# Mutating a minibinder against a lipoprotein

The target is a lipoprotein.

Target sequence: MVMNTLLRSVLVAALLMAGCARDVGEEFVGKWVDVTSEKNMLSIEHNGESFIIRDTRPELFGNGVKTRNYPALLTEGVLQVSNGVGTVNYAIDEATGKLSTGDTEYRRVK

Starting binder sequence: SELAVVKQQIEVLEQLLYYLMSKAAKNGGRLPPEEEKIFREAWATGQRLGARKKRLEAEEAARNNN

Predicted complex (target, then binder):
Amino acid sequence: MVMNTLLRSVLVAALLMAGCARDVGEEFVGKWVDVTSEKNMLSIEHNGESFIIRDTRPELFGNGVKTRNYPALLTEGVLQVSNGVGTVNYAIDEATGKLSTGDTEYRRVK
Amino acid sequence: SELAVVKQQIEVLEQLLYYLMSKAAKNGGRLPPEEEKIFREAWATGQRLGARKKRLEAEEAARNNN
């Protein structure tokens, strides 16, 4: 019956949507490197229902590296972080696959 | 403690300096004159704080006989 087939299709679509809910924001997860400075790296990880961005850069007034951890909130496909100088939005450019803040572009590292 | 305050001051300066460096990189290595002044002053301050941090860490290590 046409109605039973349509109902089954809706139920299958609903199950697929429920399965994808666990992958929200997964496209951000991983390691990223600044395309203009390979010493500047991000590691983006799940943090419960949200994310954490680990920004690793060389110390400016020493010889080591420093990692800063920024809690991030996913809102409509954008990770938002407040830092000491403002709010940074991390978005993936679908055409290039790069992660961008508007000021800095990162490429995925595998 | 003084060491903790110095560390926090360095943290703020580094975040500011990295922001200004990123902005300059997008503009051919240039900043508006007012931001260039801020950069130079922040860098000089950071160098002094870095030296102070190193001294305070050495003093702390000496007190702990490490």

All structures and outcomes below are computed predictions, not experimental measurements.

## 1. Arginine in place of Lys26

Lys26, on the binder's first helix, forms a salt bridge with target Asp103 and a hydrogen bond to the backbone of Gly102. With arginine here, predicted affinity is essentially unchanged. Arg26 rests against Asp103 without either polar link, which suggests that those links contribute little. The starting binder remains the reference, the best design so far and the one on which new mutations are made.

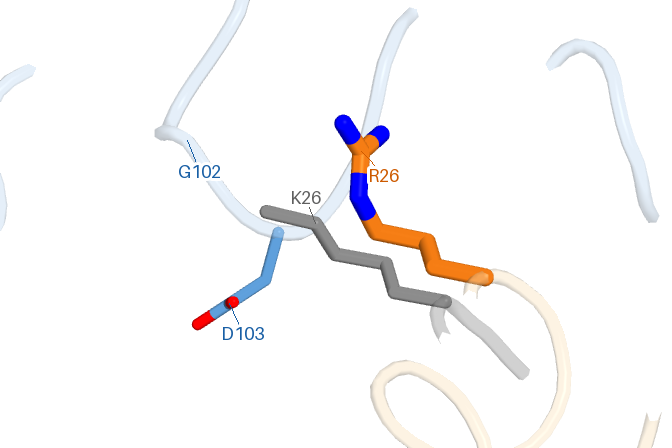
Arginine in place of Lys26 near target Gly102 and Asp103, with the old side chain gray, the new one orange and target residues blue. Each close-up shows one of several predicted models, with close polar atoms joined by dashes; the text counts only contacts that most of the models share.

## 2. Aspartate in place of Glu11

The binder's Glu11, on the first helix, forms salt bridges with target Lys66 and Arg68 and leans against the arginine. The predicted effect of shortening it to aspartate is positive. Asp11 keeps the salt bridges without the packing, so a shorter, less flexible acid may reach these charges at a lower cost in mobility. This design becomes the reference.

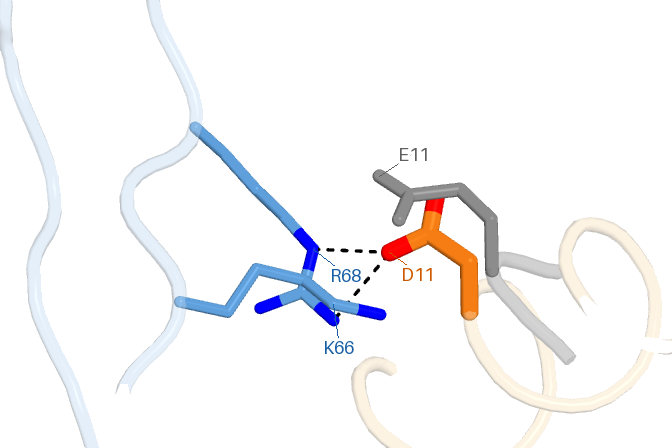
Aspartate in place of Glu11, with target Lys66 and Arg68.

## 3. Threonine in place of Gln15, arginine in place of Lys26 and Lys53

In the reference, binder Gln15 lies against target Arg68, and binder Lys26 meets target Gly102 and Asp103. Lys53, on the binder's second helix, grazes target Glu59. Together the mutations leave predicted affinity about level.

Thr15 hydrogen-bonds to target Arg68, Arg26 pairs with target Asp103, and Arg53 reaches target Glu59 and the Phe61 backbone. Binder Asp11, however, loses its salt bridge to target Lys66. Gains and losses may cancel, and the reference stays.

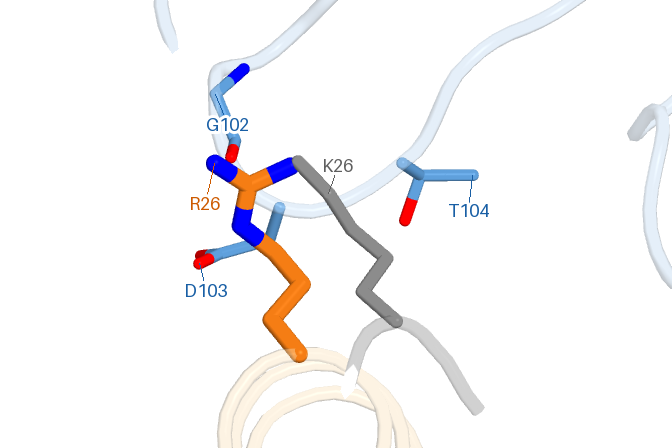
Arginine in place of Lys26, with target Gly102, Asp103 and Thr104.

## 4. Aspartate in place of Glu14, glutamate in place of Tyr18, tyrosine in place of Ser22

Along the binder's first helix, Glu14 engages target Leu60, Phe61 and Arg68, while Tyr18 meets target Arg57, Pro58 and Leu60. Binder Ser22 hydrogen-bonds to target Asp103 and Thr104. The combination is a poorer predicted binder.

The binder shifts on the target, with the new acids pairing with target Lys66 and Arg68 and Tyr22 settling against target Val88 and Thr101. Extra salt bridges apparently fail to make up for lost aromatic packing, though no single mutation can be blamed.

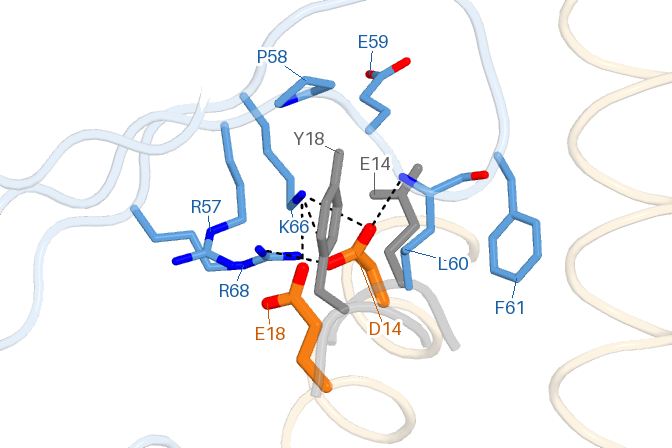
Aspartate in place of Glu14 and glutamate in place of Tyr18, with target Arg57, Leu60, Lys66 and Arg68.

## 5. Arginine in place of Lys26, alongside Asp11

In the reference carrying Asp11, binder Lys26 touches target Asp103 and hydrogen-bonds to the Gly102 backbone. Arginine makes no appreciable difference to the modelled interaction. It keeps only the Asp103 contact, and the two basic residues seem interchangeable here.

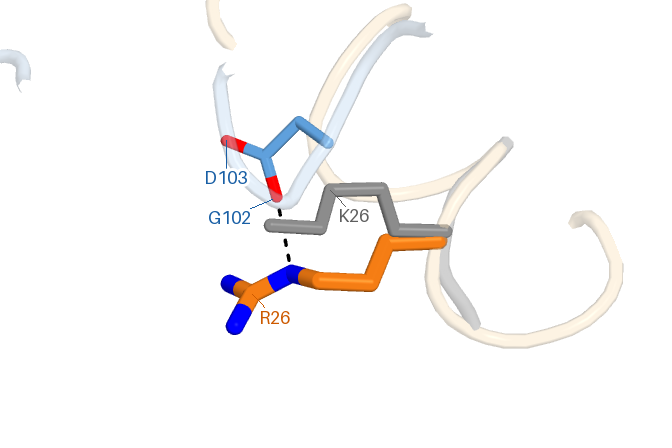
Arginine in place of Lys26 near target Gly102 and Asp103, with the old binder overlaid on the new pose.

## 6. Phenylalanine in place of Tyr18 and Tyr19, arginine in place of Lys26

Binder Tyr18 lies against target Arg57 and Leu60 and hydrogen-bonds to the Pro58 backbone. Binder Tyr19 hardly reaches target Asp103, and binder Lys26 contacts target Gly102 and Asp103. With these mutations, the modelled interaction gets stronger.

Phe18 keeps the packing without the hydrogen bond, Phe19 finds target Val85 and Gly86, and Arg26 forms a salt bridge with target Asp103. Binder Ile10 and Glu14 also gain contacts with target Phe61. Since Arg26 alone is neutral, the likelier explanation is that rings without hydroxyls suit these largely nonpolar surfaces, although neither is tested separately. All three mutations enter the reference.

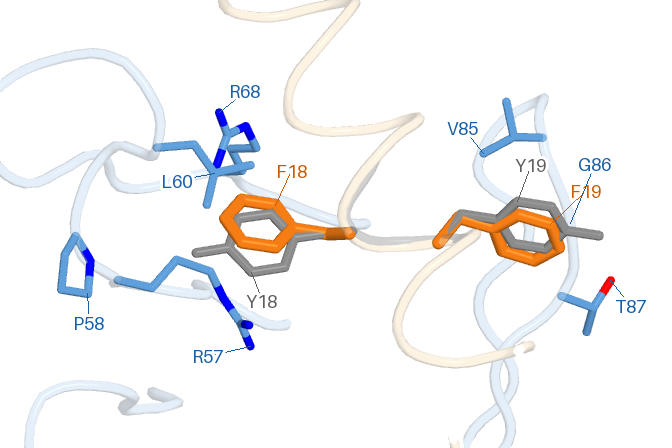
Phenylalanine in place of Tyr18 and Tyr19 near target Arg57, Leu60, Val85 and Gly86, with the old binder overlaid on the new pose.

## 7. Alanine in place of Gln15, valine in place of Phe18, arginine in place of Lys53

On the binder, Gln15 touches target Arg68, Phe18 covers target Arg57 and Leu60, and Lys53 now pairs with target Glu59. Predicted affinity is lower for this combination. Ala15 scarcely reaches Arg68 and Val18 loses Leu60, while Arg53 adds a hydrogen bond to the target's Phe61 backbone. The packing lost with smaller side chains probably outweighs that gain.

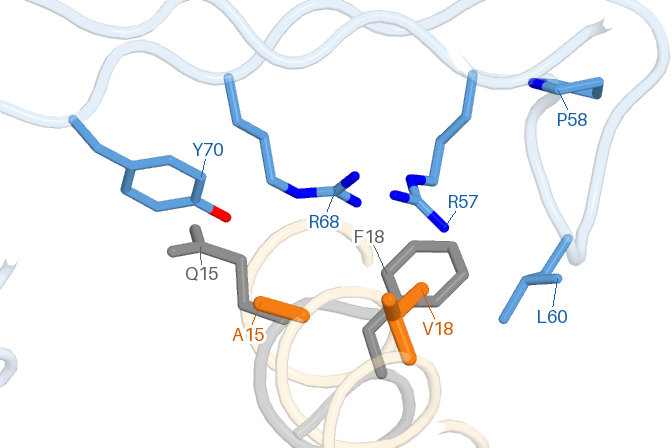
Valine in place of Phe18 and alanine in place of Gln15, with target Arg57, Leu60 and Arg68.

## 8. Aspartate in place of Glu14

Binder Glu14 nestles against the target loop from Glu59 to Phe61, hydrogen-bonds to the Leu60 and Phe61 backbone, and pairs with Arg68. Aspartate is expected to reduce affinity sharply. Asp14 keeps Leu60 and Arg68 but loses Glu59 and Phe61, and binder Phe18 leaves target Arg57 and Leu60 for Val88. The charge is unchanged, so glutamate's extra length seems to be what seats the helix against this loop.

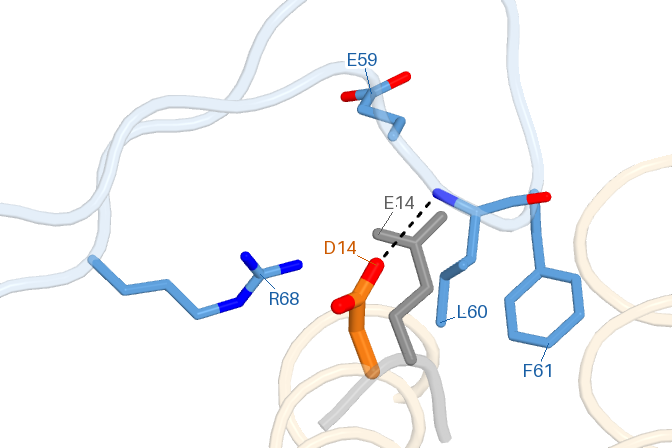
Aspartate in place of Glu14, with target Glu59, Leu60, Phe61 and Arg68.

## 9. Tryptophan in place of Glu14

The same binder glutamate, which links the target's loop backbone to Arg68, now becomes a large aromatic residue. The predicted effect is strongly negative. No reliable arrangement of the complex emerges, so new contacts cannot be described. Tryptophan is plausibly too bulky, and it cannot accept hydrogen bonds as a carboxylate does.

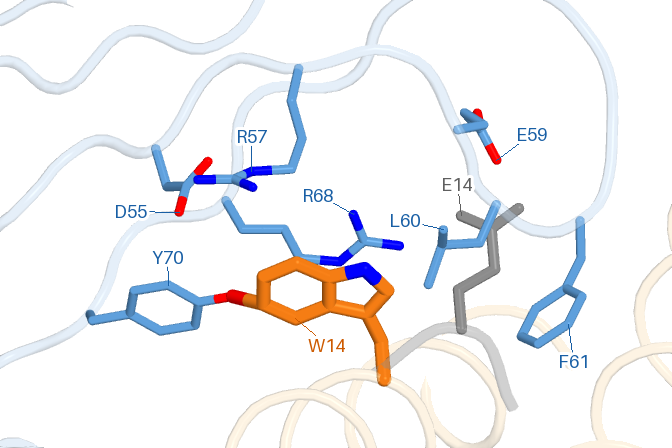
Tryptophan in place of Glu14, with target Glu59, Leu60, Phe61 and Arg68.

## 10. Methionine in place of Ile10, tryptophan in place of Phe19, asparagine in place of Arg26

On the binder, Ile10 touches target Phe61, Phe19 sits on target Val85 and Gly86, and Arg26 pairs with target Asp103. This design is a much poorer predicted binder.

Met10 keeps its partner, Trp19 extends to target Asn83, and Asn26 trades the salt bridge for a hydrogen bond to the target's Thr101 backbone. Binder Ser22 also lets go of Asp103. Losing Asp103 may matter, but the contacts do not readily explain so large a drop.

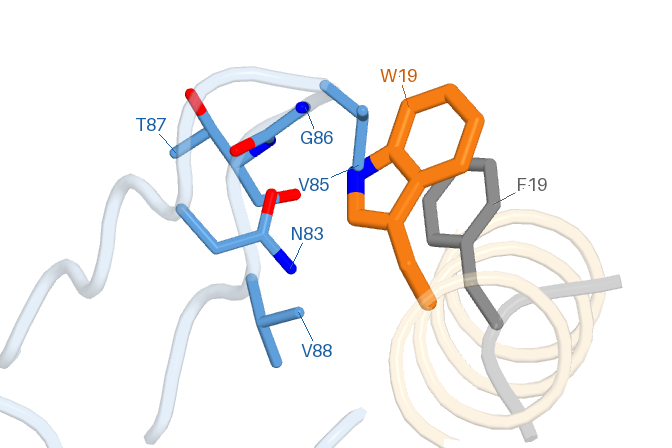
Tryptophan in place of Phe19, with target Asn83, Val85 and Gly86.

## 11. Tyrosine in place of Asp11, glycine in place of Ser22, lysine in place of Arg26

Binder Asp11 forms a salt bridge with target Arg68, while binder Ser22 and Arg26 make polar links to target Asp103. The modelled interaction gets far weaker.

Tyr11 still touches Arg68 but cannot balance its charge, the polar links to Asp103 disappear, and binder Glu14 loses part of its hold on the target loop. Removing the acid is a plausible cause, though this design does not isolate it.

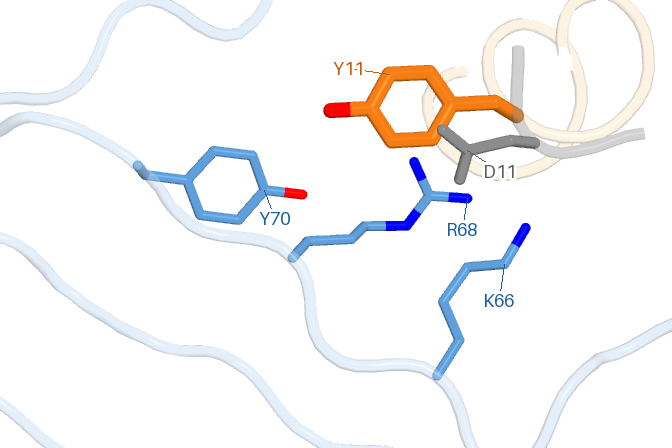
Tyrosine in place of Asp11, with target Lys66, Arg68 and Tyr70.

## 12. Leucine in place of Met21

Met21, on the binder's first helix, rests on target Leu60. With leucine, predicted affinity is lower. Leu21 makes no lasting contact with the target, and binder Ser22 loses its hydrogen bond to target Asp103. Both side chains are hydrophobic, so methionine's longer, unbranched reach probably makes the difference.

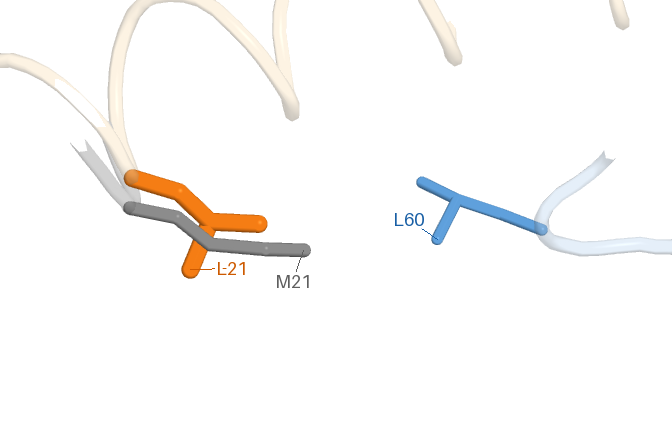
Leucine in place of Met21, with target Leu60.

## 13. Isoleucine in place of Gly46

Gly46, on the binder's second helix, only brushes target Phe61. Isoleucine here makes a far poorer predicted binder, and the complex cannot be modelled with confidence. Glycine may leave room that Phe61 or the neighbouring binder helix needs, and a branched side chain would crowd that space.

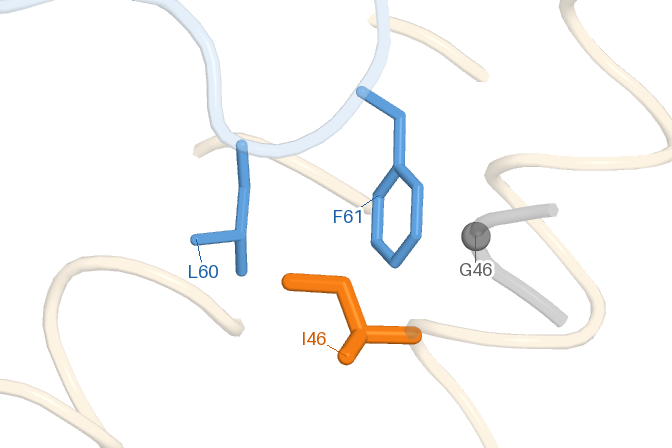
Isoleucine in place of Gly46, with target Leu60 and Phe61.

## 14. Methionine in place of Leu17

Leu17, on the binder's first helix, fits against target Leu60 and Phe61. The predicted effect of methionine is negative. Met17 keeps these partners, but binder Phe18 loses Leu60 and binder Gln47 loses Phe61. Leucine's compact shape may help its neighbours close around the loop.

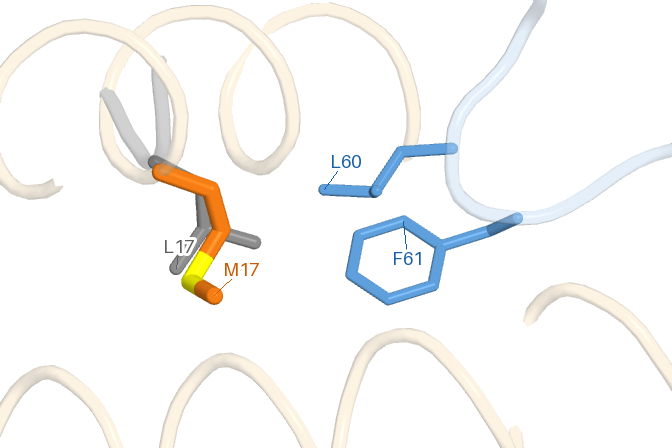
Methionine in place of Leu17, with target Leu60 and Phe61.

## 15. Glutamate in place of Arg26

Binder Arg26 forms a salt bridge with target Asp103. Reversing its charge is expected to reduce affinity. Glu26 leaves Asp103 and merely skims target Asn89 and Thr101, while binder Phe18 and Met21 lose target Leu60. Repulsion between the acids is a likely cause, consistent with lysine and arginine faring alike.

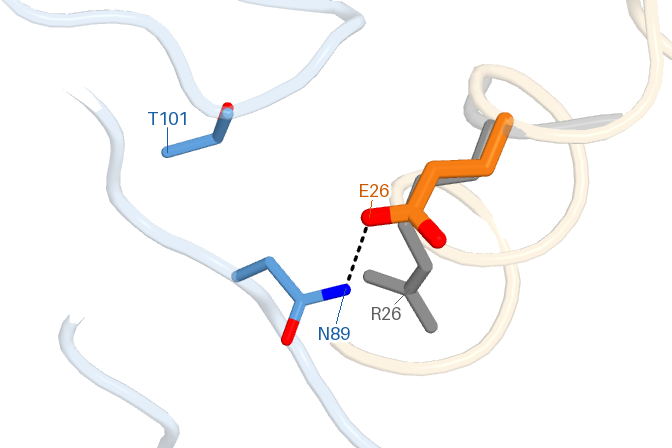
Glutamate in place of Arg26 near target Asn89 and Thr101, with the old binder overlaid on the new pose.

## 16. Glycine in place of Ser22

Binder Ser22 hydrogen-bonds to target Asp103. With glycine as the only mutation, predicted affinity is higher. Gly22 has little contact with Asp103, but binder Arg26 now also lies against target Gly102. Removing the side chain may let this target loop approach more closely. The result suggests that glycine alone is not the problem in design 11, and Gly22 joins the reference.

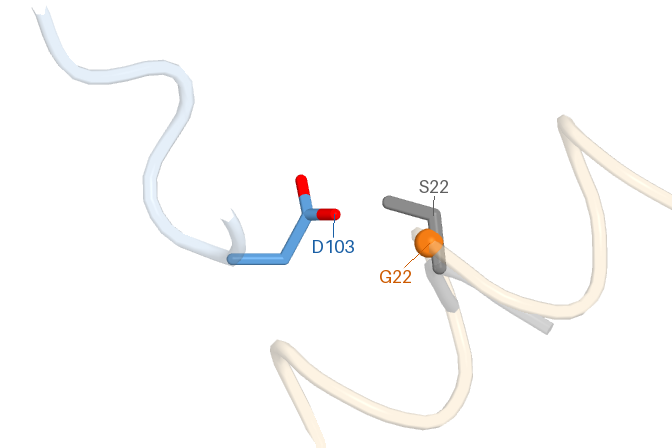
Glycine in place of Ser22, with target Asp103.

## 17. Alanine in place of Leu16

In the new reference, Leu16 on the binder's first helix touches target Val85. Trimming it to alanine makes the modelled interaction much weaker. Ala16 has no consistent partner on the target. Leucine probably helps bury Val85, although that contact alone may not explain the size of the loss.

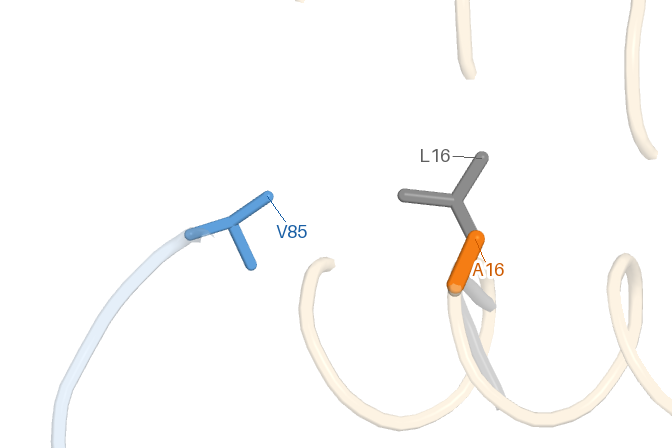
Alanine in place of Leu16, with target Val85.

## 18. Glutamine in place of Glu14, serine in place of Phe19, phenylalanine in place of Lys53

Binder Glu14 holds target Arg68 and the loop around Leu60. Binder Phe19 covers target Val85, Gly86 and Val88, and binder Lys53 lies just within reach of target Glu59. Predicted affinity is far lower after these mutations, and the binder's placement becomes uncertain. Removing both a central charge and a hydrophobic ring could account for this, but the individual effects cannot be separated.

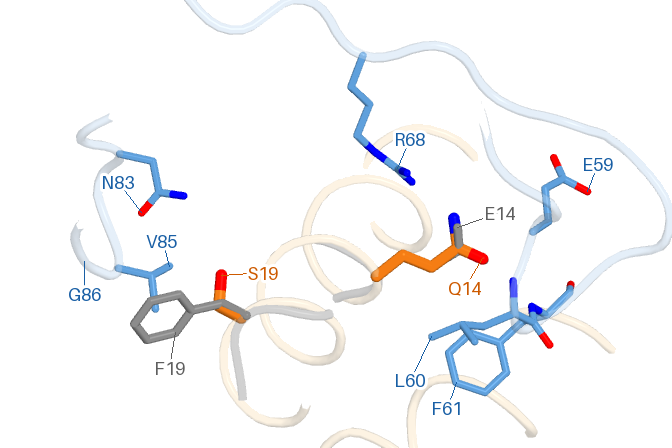
Glutamine in place of Glu14 and serine in place of Phe19, overlaid on the reference pose with target Leu60, Phe61, Arg68 and Val85.

## What this target wants from a binder

Design 16 is the best overall, a far better predicted binder than the start, with a confidently modelled interface. It carries aspartate in place of Glu11, phenylalanine in place of Tyr18 and Tyr19, glycine in place of Ser22 and arginine in place of Lys26.

Final binder sequence: SELAVVKQQIDVLEQLLFFLMGKAARNGGRLPPEEEKIFREAWATGQRLGARKKRLEAEEAARNNN

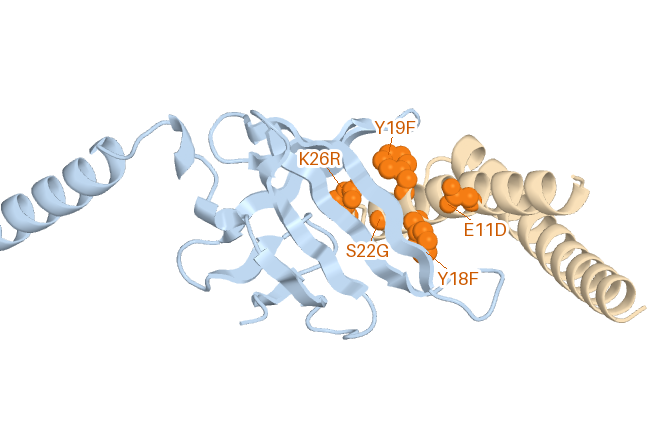
The final complex, with the target pale blue, the binder pale orange and side chains that differ from the start as orange spheres.

The predictions favor a largely hydrophobic cradle for target Leu60 and Phe61, formed by binder Ile10, Leu17, Phe18, Met21, Trp43 and Gln47, with glycine at 46 apparently leaving room. They strongly favor glutamate at binder position 14, where it reaches both that loop's backbone and target Arg68, and prefer the shorter aspartate at 11. Binder Leu16 and Phe19 supply nonpolar cover around target Val85. Near target Asp103, the models favor glycine at binder position 22 and a basic residue at 26.

The changes to avoid, on these predictions, are a shorter or bulkier residue at binder position 14, bulk at 46, an acid at 26 and truncation at 16. Even exchanging leucine and methionine at 17 or 21 lowers predicted affinity, so shape appears to matter as well as hydrophobicity. Added polar contacts do not seem to compensate for disturbed packing around target Leu60 and Phe61.